The site considered here, on the ferredoxin subunit of an actinomycete vanillate O-demethylase, poses a mixed chemical problem. It consists largely of loops, in which cysteines and small residues lie alongside aliphatic side chains and charges of both signs. A binder has to accommodate nonpolar surface, exposed backbone and charged groups together.

The target sequence, which may represent one domain of the protein, is: MTEHAPASFEIELRRTGVVRVVPADRTALEIVRQELPHAEFNCLQGECGACVATVLDGIPDHRDTVLSQRARDAGKRVILCVSRSLTPRLAVDL

The starting design is a helical minibinder of 63 residues: PPLSLAEYRRFGRELVERNAELREIIRAVKAGEISMVEVKRQVRRLLGAERRAQFMAYLLKQL

All structures and changes in binding come from a computational assessment of predicted interfaces, and none is measured. Each mutant is built on and compared with the reference, the best design up to that point, initially the starting design. Substitutions always refer to the binder.

## Mutant 1

The loop substitution p.Ser35Tyr is computed to be unfavorable. Ser35 forms a hydrogen bond with target Arg15, whereas the tyrosine mutant cannot be placed reliably on the target. The aromatic ring may be too bulky for a position that suits a short polar group.

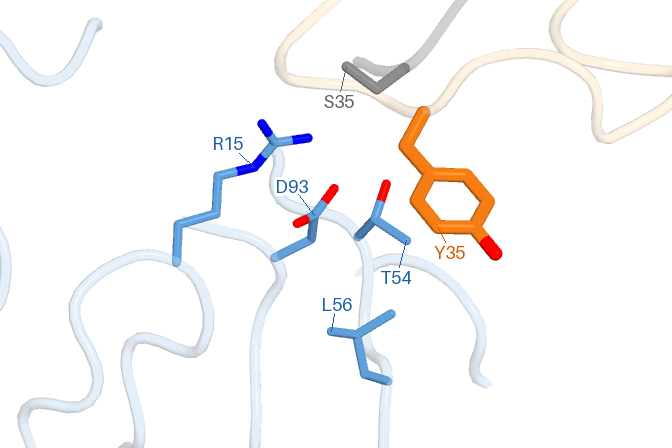
The p.Ser35Tyr site, with the old side chain in gray, the new one in orange, and target Arg15, Thr54, Leu56 and Asp93 in blue. Here and below, any dashes link polar atoms that lie close in one sampled model; only those that persist from model to model count as bonds in the text.

## Mutant 2

Together, p.Leu5Arg, p.Met36Trp and p.Ala53Gln come out behind in the prediction. In the reference, Leu5 (helix 1) rests against target Val66, Met36 (helix 3) against target Val52, and Ala53 (helix 4) against target Asn42 and Cys48. The mutant has no well-defined binding mode. All three replacements are larger and could crowd the interface, but their effects cannot be separated.

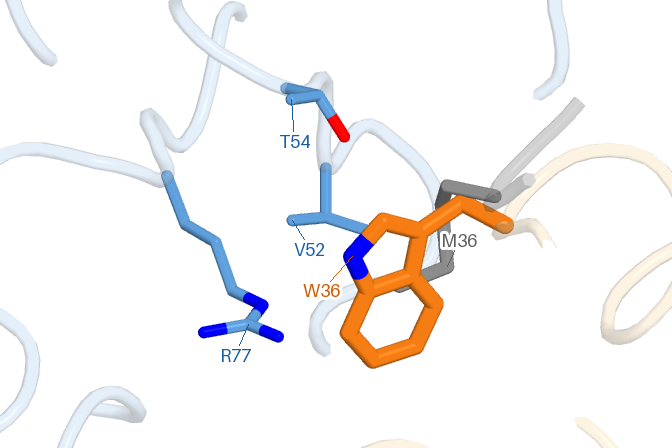
The p.Met36Trp substitution beside target Val52, Thr54 and Arg77.

## Mutant 3

A predicted loss follows from p.Arg9Leu, p.Glu50Ser and p.Ala57Ile. Arg9 in helix 1 donates a hydrogen bond to the backbone of target Val66. In helix 4, Glu50 only grazes target Asn42, while Ala57 sits against target Cys48 and shares a backbone-to-backbone hydrogen bond with it. No dependable complex emerges for the mutant. Leucine lacks a side-chain donor and isoleucine may hold the backbones apart, so either could contribute.

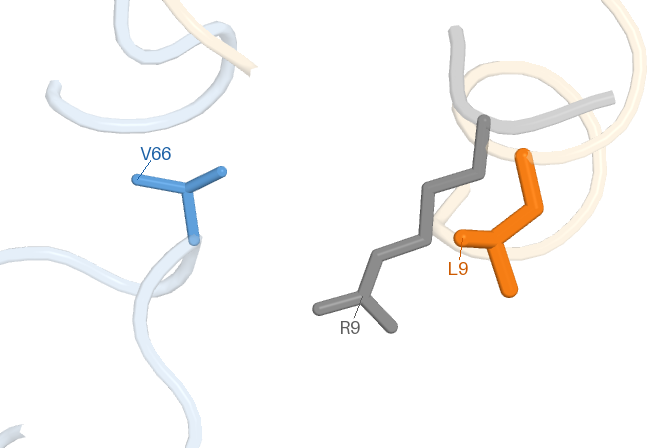
The p.Arg9Leu substitution near target Val66, with the mutant superimposed on the reference pose.

## Mutant 4

In helix 3, p.Arg45Glu is predicted to be advantageous and is carried into the reference. Neither side chain keeps a contact with the target, so direct interactions do not explain the benefit of this charge reversal.

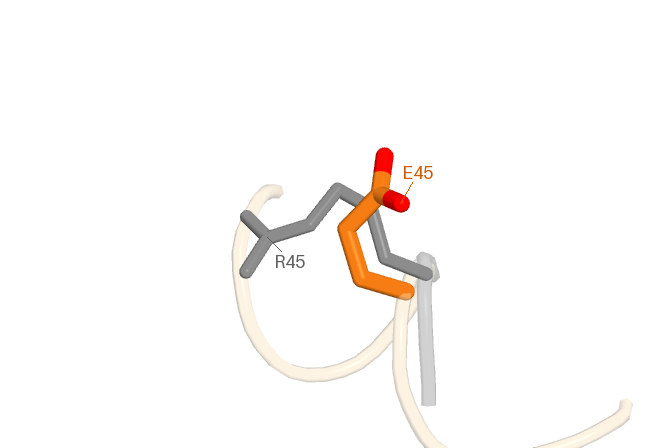
The p.Arg45Glu site, with no target residue near enough to show.

## Mutant 5

The helix 2 substitution p.Lys30Glu gives a large predicted gain, and this mutant becomes the reference. Position 30 has no persistent target contact before or after, but binder Arg44 acquires a hydrogen bond to the backbone of target His38. The benefit may therefore be indirect, through a small adjustment in how the binder sits.

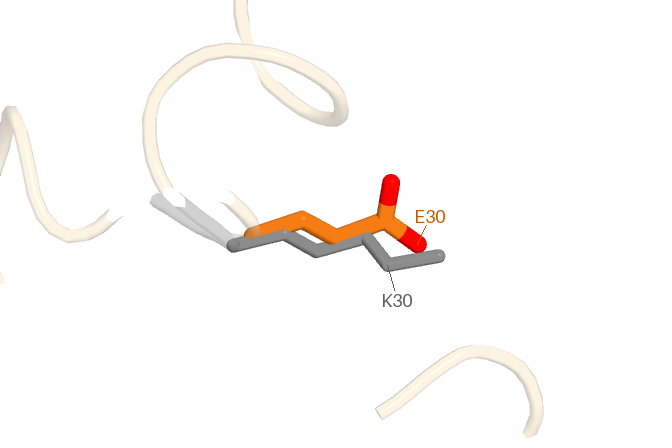
The p.Lys30Glu site, too distant from the target for any of its residues to appear.

## Mutant 6

With p.Arg44Ala in helix 3, the binder is predicted to bind much more weakly. Arg44 forms a salt bridge with target Glu40 as well as the hydrogen bond to target His38, and alanine makes no lasting contact. This position appears to need the reach and positive charge that arginine supplies.

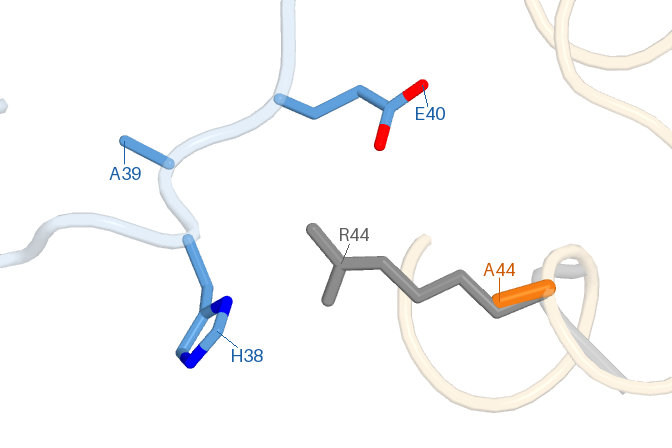
The p.Arg44Ala substitution opposite target His38, Ala39 and Glu40.

## Mutant 7

In helix 4, p.Arg52His is computed to be strongly unfavorable. Histidine still lies against target Glu40 and also touches target Ala50, but the salt bridge to that glutamate disappears, as does the bond from binder Arg44 to target His38. New packing of binder Met36 on target Arg77 and binder Lys40 on target Glu40 does not compensate. A shorter, mostly neutral side chain probably cannot replace the charge pair.

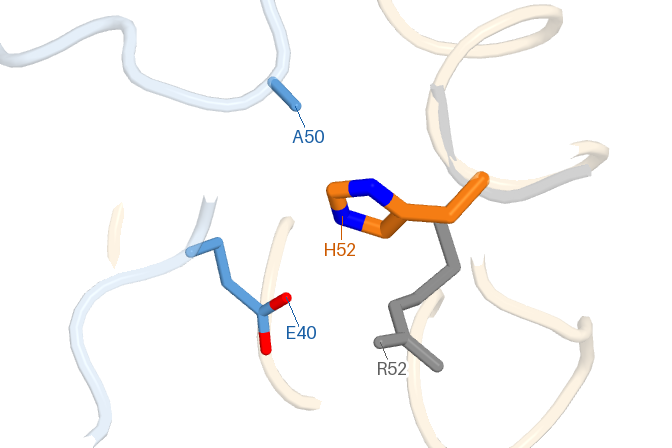
The p.Arg52His substitution with target Glu40 and Ala50.

## Mutant 8

The C-terminal substitution p.Leu63Asp comes out far behind in the prediction. Leu63 engages target Arg70 through a backbone hydrogen bond, and the placement of the mutant is uncertain. Aspartate retains the same backbone groups, so that contact alone does not account for the loss.

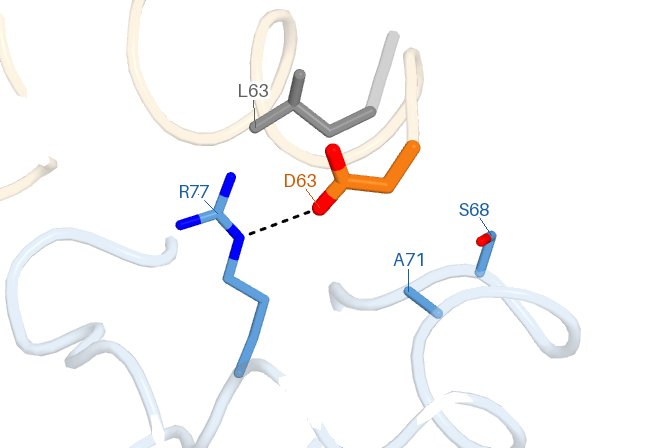
The p.Leu63Asp substitution near target Ser68, Ala71 and Arg77.

## Mutant 9

The loop substitution p.Glu33Lys yields a predicted gain and is retained. Neither residue engages the target consistently, although binder Tyr8 now packs against target Cys43. This charge reversal runs opposite to those at positions 30 and 45, which argues against a simple preference for one net charge.

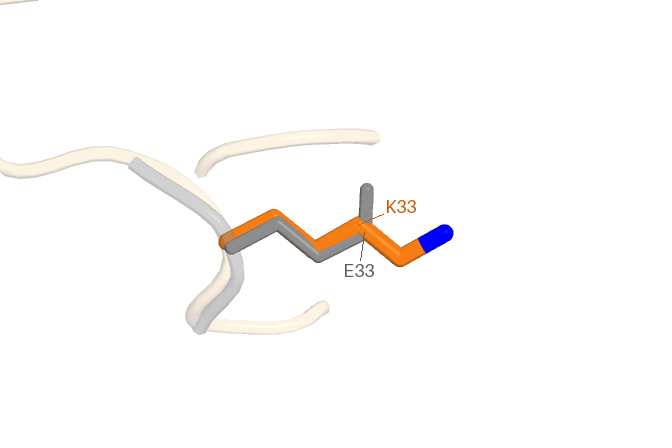
The p.Glu33Lys site, with no target residue in range.

## Mutant 10

The combination of p.Leu5Gln, p.Tyr8Thr and p.Arg52Lys is predicted to be severely damaging. In helix 1 of the reference, Leu5 contacts target Thr65 and Val66, while Tyr8 hydrogen-bonds to target Asn42 and covers target Cys43, Glu47 and Cys48. Binder Arg52 pairs with target Glu40. The mutant adopts no convincing orientation. Reduced nonpolar packing and the shorter reach of lysine are both plausible causes, but neither is isolated here.

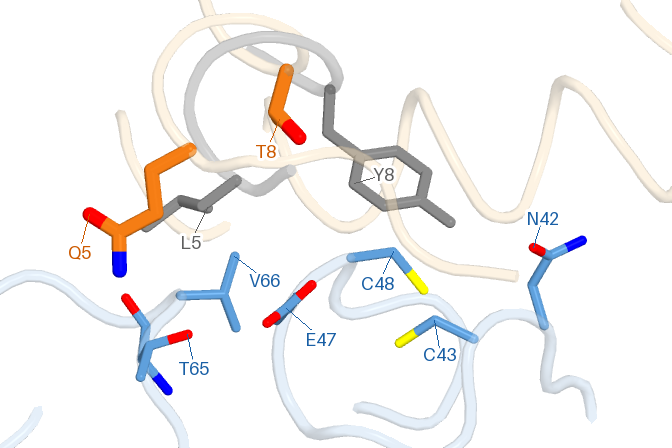
The p.Tyr8Thr and p.Leu5Gln substitutions overlaid on the reference pose, with target Asn42, Cys43, Glu47, Cys48, Thr65 and Val66.

## Mutant 11

On its own, p.Tyr8Arg is predicted to be tolerated, with no clear change, and the reference keeps tyrosine. Arginine gives up the hydrogen bond to target Asn42 and the packing on target Cys43, but stays against target Cys48 and forms a salt bridge with target Glu47. The new charge pair seems to offset what is lost with the ring.

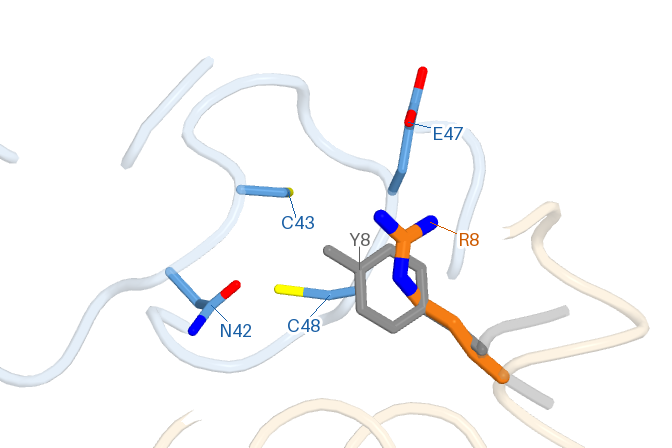
The p.Tyr8Arg substitution among target Asn42, Cys43, Glu47 and Cys48.

## Mutant 12

For p.Ile26Val in helix 2, the predicted loss is large. Neither residue has a stable target contact, yet binder Tyr8 ceases to pack on target Glu47. Removing one methylene group may disturb the packing of the binder's own helices, although the interface contacts offer little explanation for an effect of this size.

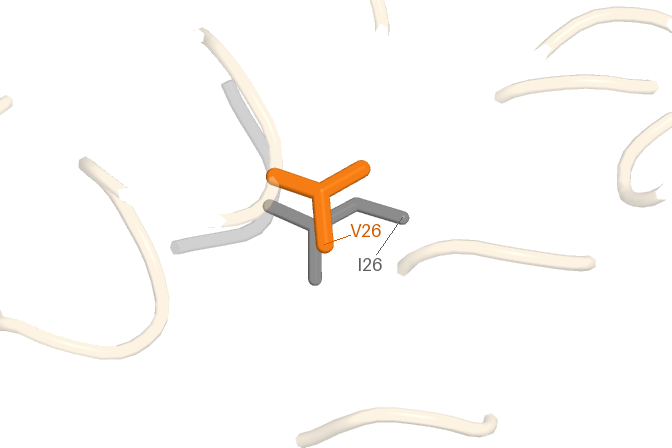
The p.Ile26Val site, with no target residue close enough to include.

## Mutant 13

The mutant carrying p.Tyr8Ala, p.Lys40Tyr and p.Arg52Ala is predicted to bind far more weakly. Lys40 in helix 3 hydrogen-bonds to the backbone of target Ala50 and Val52 and lies along the latter. Its amine is removed together with the Tyr8 ring and the Arg52 charge, and no reliable complex is obtained. The cost of replacing Lys40 alone remains unknown.

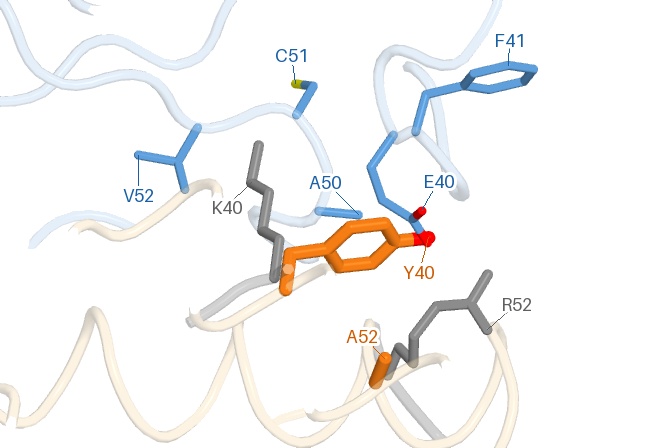
The p.Lys40Tyr and p.Arg52Ala substitutions placed on the reference pose, with target Glu40, Phe41, Ala50, Cys51 and Val52.

## Mutant 14

Introduced together, p.Glu14Ala, p.Glu21Arg and p.Ser35Asp come out ahead in the prediction, and all three enter the reference. Positions 14 (helix 1) and 21 (helix 2) make no sustained target contact in either form. Ser35 by now only brushes target Arg15 and Asp93, whereas Asp35 forms a salt bridge with the arginine, at the price of lying near the like-charged aspartate. The attraction may outweigh the repulsion, but the gain belongs to the set as a whole.

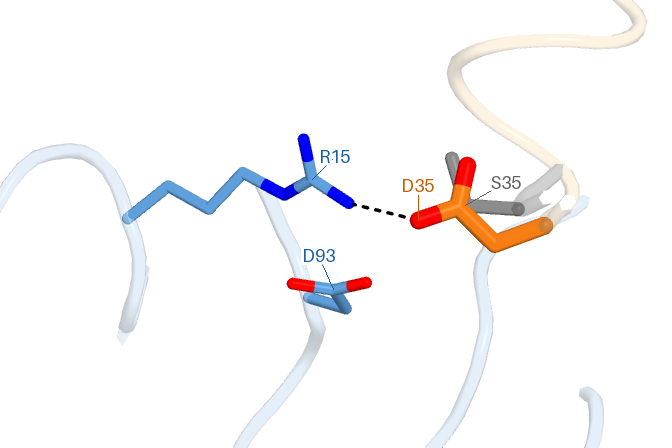
The p.Ser35Asp substitution with target Arg15 and Asp93.

## Mutant 15

In helix 1, p.Glu17Arg is computed to be essentially neutral and is not retained. Neither side chain holds a contact with the target, consistent with a position that accepts either charge.

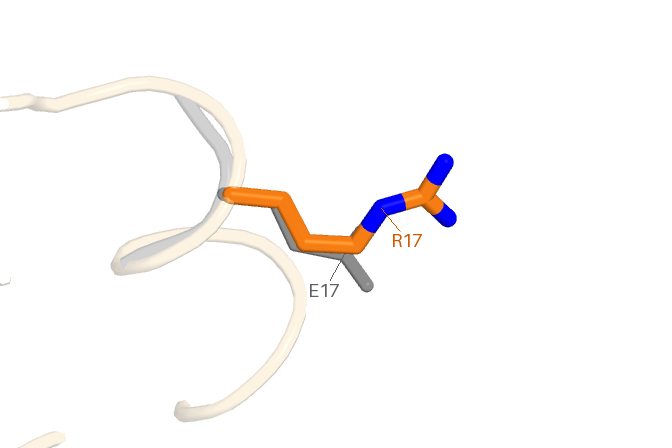
The p.Glu17Arg site, with no target residue nearby to display.

## Mutant 16

A large predicted loss accompanies p.Tyr8Arg, p.Arg13Glu and p.Arg18Gln, all in helix 1. Arg8 again trades the tyrosine contacts for a salt bridge with target Glu47 while staying against target Cys48, and binder Leu5 loses contact with target Thr65. Positions 13 and 18 have no regular target partner before or after. Because p.Tyr8Arg alone is tolerated in an earlier reference, the other two substitutions, or their combination with it, are the likelier cause.

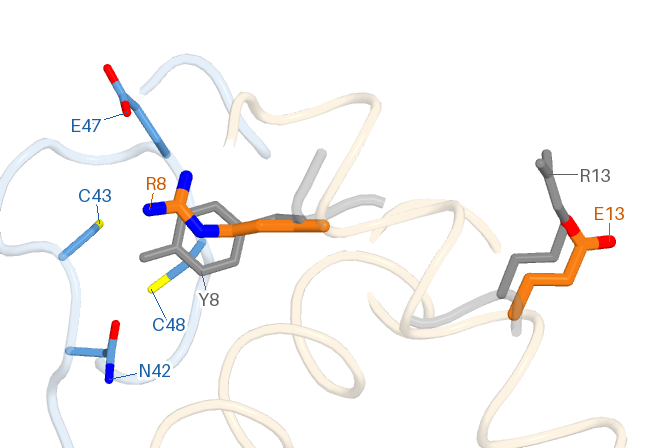
The p.Tyr8Arg and p.Arg13Glu substitutions, shown with target Asn42, Cys43, Glu47 and Cys48.

## Mutant 17

The helix 4 substitution p.Ala53Ile is predicted to be highly damaging. The alanine methyl group fits against target Asn42 and Cys48, and with isoleucine the binder has no trustworthy docked position. There is probably too little room here for a larger, branched side chain.

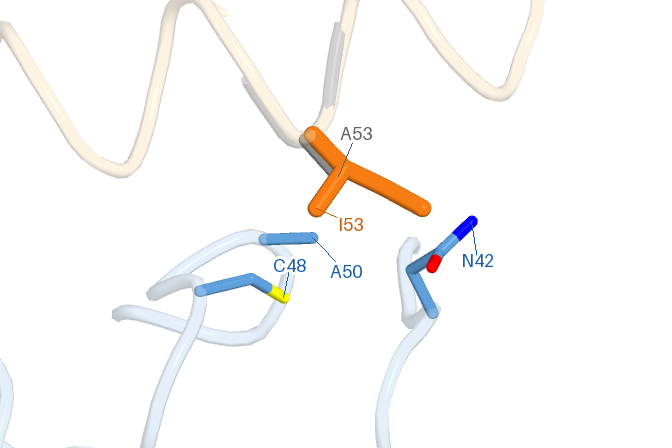
The p.Ala53Ile substitution superimposed on the reference pose, beside target Asn42, Cys48 and Ala50.

## Mutant 18

With p.Met56His in helix 4, the design comes out behind in the prediction. Met56 rests on target Ala50, and histidine touches both that residue and target Gly49. Binder Arg44 gains packing on target Glu40, while binder Leu5 loses it on target Thr65. Despite the added contacts, a polar ring may suit this patch less well than a flexible, nonpolar chain.

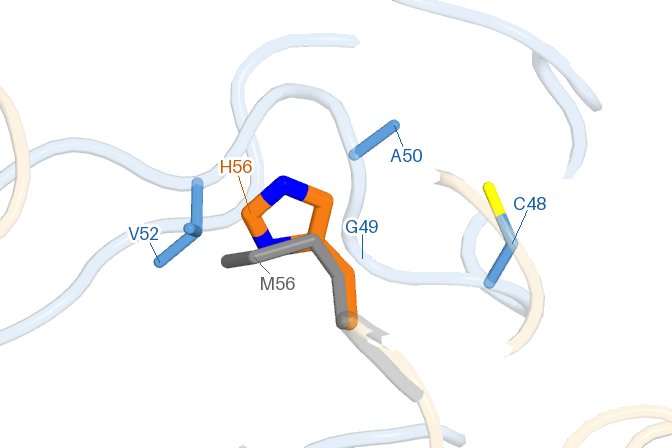
The p.Met56His substitution next to target Cys48, Gly49, Ala50 and Val52.

## Mutant 19

Also in helix 4, p.Ala57Val is computed to be very unfavorable. Ala57 approaches target Cys48 closely enough for their backbones to hydrogen-bond, and the valine mutant cannot be positioned with confidence. Its two extra methyl groups likely obstruct this approach, a reading consistent with the loss in mutant 3, which carries isoleucine here.

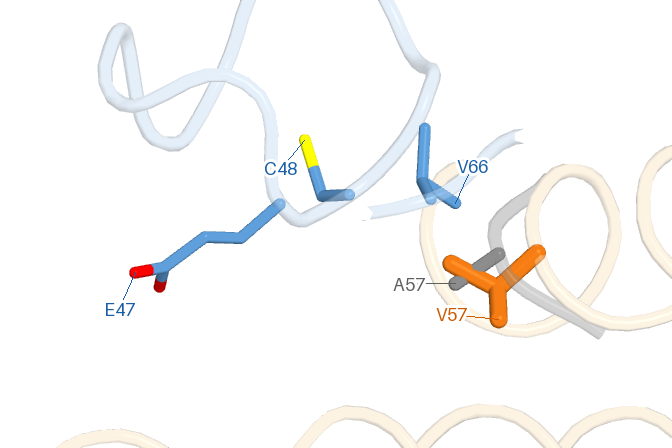
The p.Ala57Val substitution overlaid on the reference pose, with target Glu47, Cys48 and Val66.

## Final design and target preferences

The best design overall is mutant 14, which is predicted to bind much more tightly than the starting design, through a confidently modelled interface. It carries p.Glu14Ala, p.Glu21Arg, p.Lys30Glu, p.Glu33Lys, p.Ser35Asp and p.Arg45Glu.

Its sequence is: PPLSLAEYRRFGRALVERNARLREIIRAVEAGKIDMVEVKRQVRELLGAERRAQFMAYLLKQL

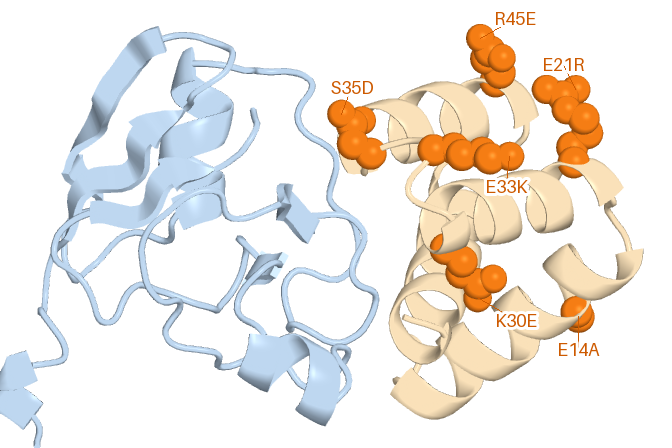
The final complex, with the target in pale blue, the binder in pale orange, and side chains that differ from the starting design as orange spheres.

The predictions favor a binder that lays helix 4 close against target Cys48, Gly49 and Ala50, with alanine at positions 53 and 57 and nonpolar methionine at 56. They also favor arginine at both 44 and 52, paired with target Glu40. Position 8 accepts tyrosine or arginine near target Glu47 and Cys48, and position 35 appears to suit a short polar or acidic residue facing target Arg15. Binder Leu5, Met36, Val37 and Leu60 provide further packing, and binder Arg9 and Lys40 bond to the target backbone, although none of these is tested individually.

The changes to avoid are added bulk at 53 or 57, loss of either arginine facing target Glu40, tyrosine at 35, histidine at 56, shortening of Ile26 and aspartate at 63. Charge changes outside the interface can improve predicted binding, but their effect depends on position and follows no single rule of sign.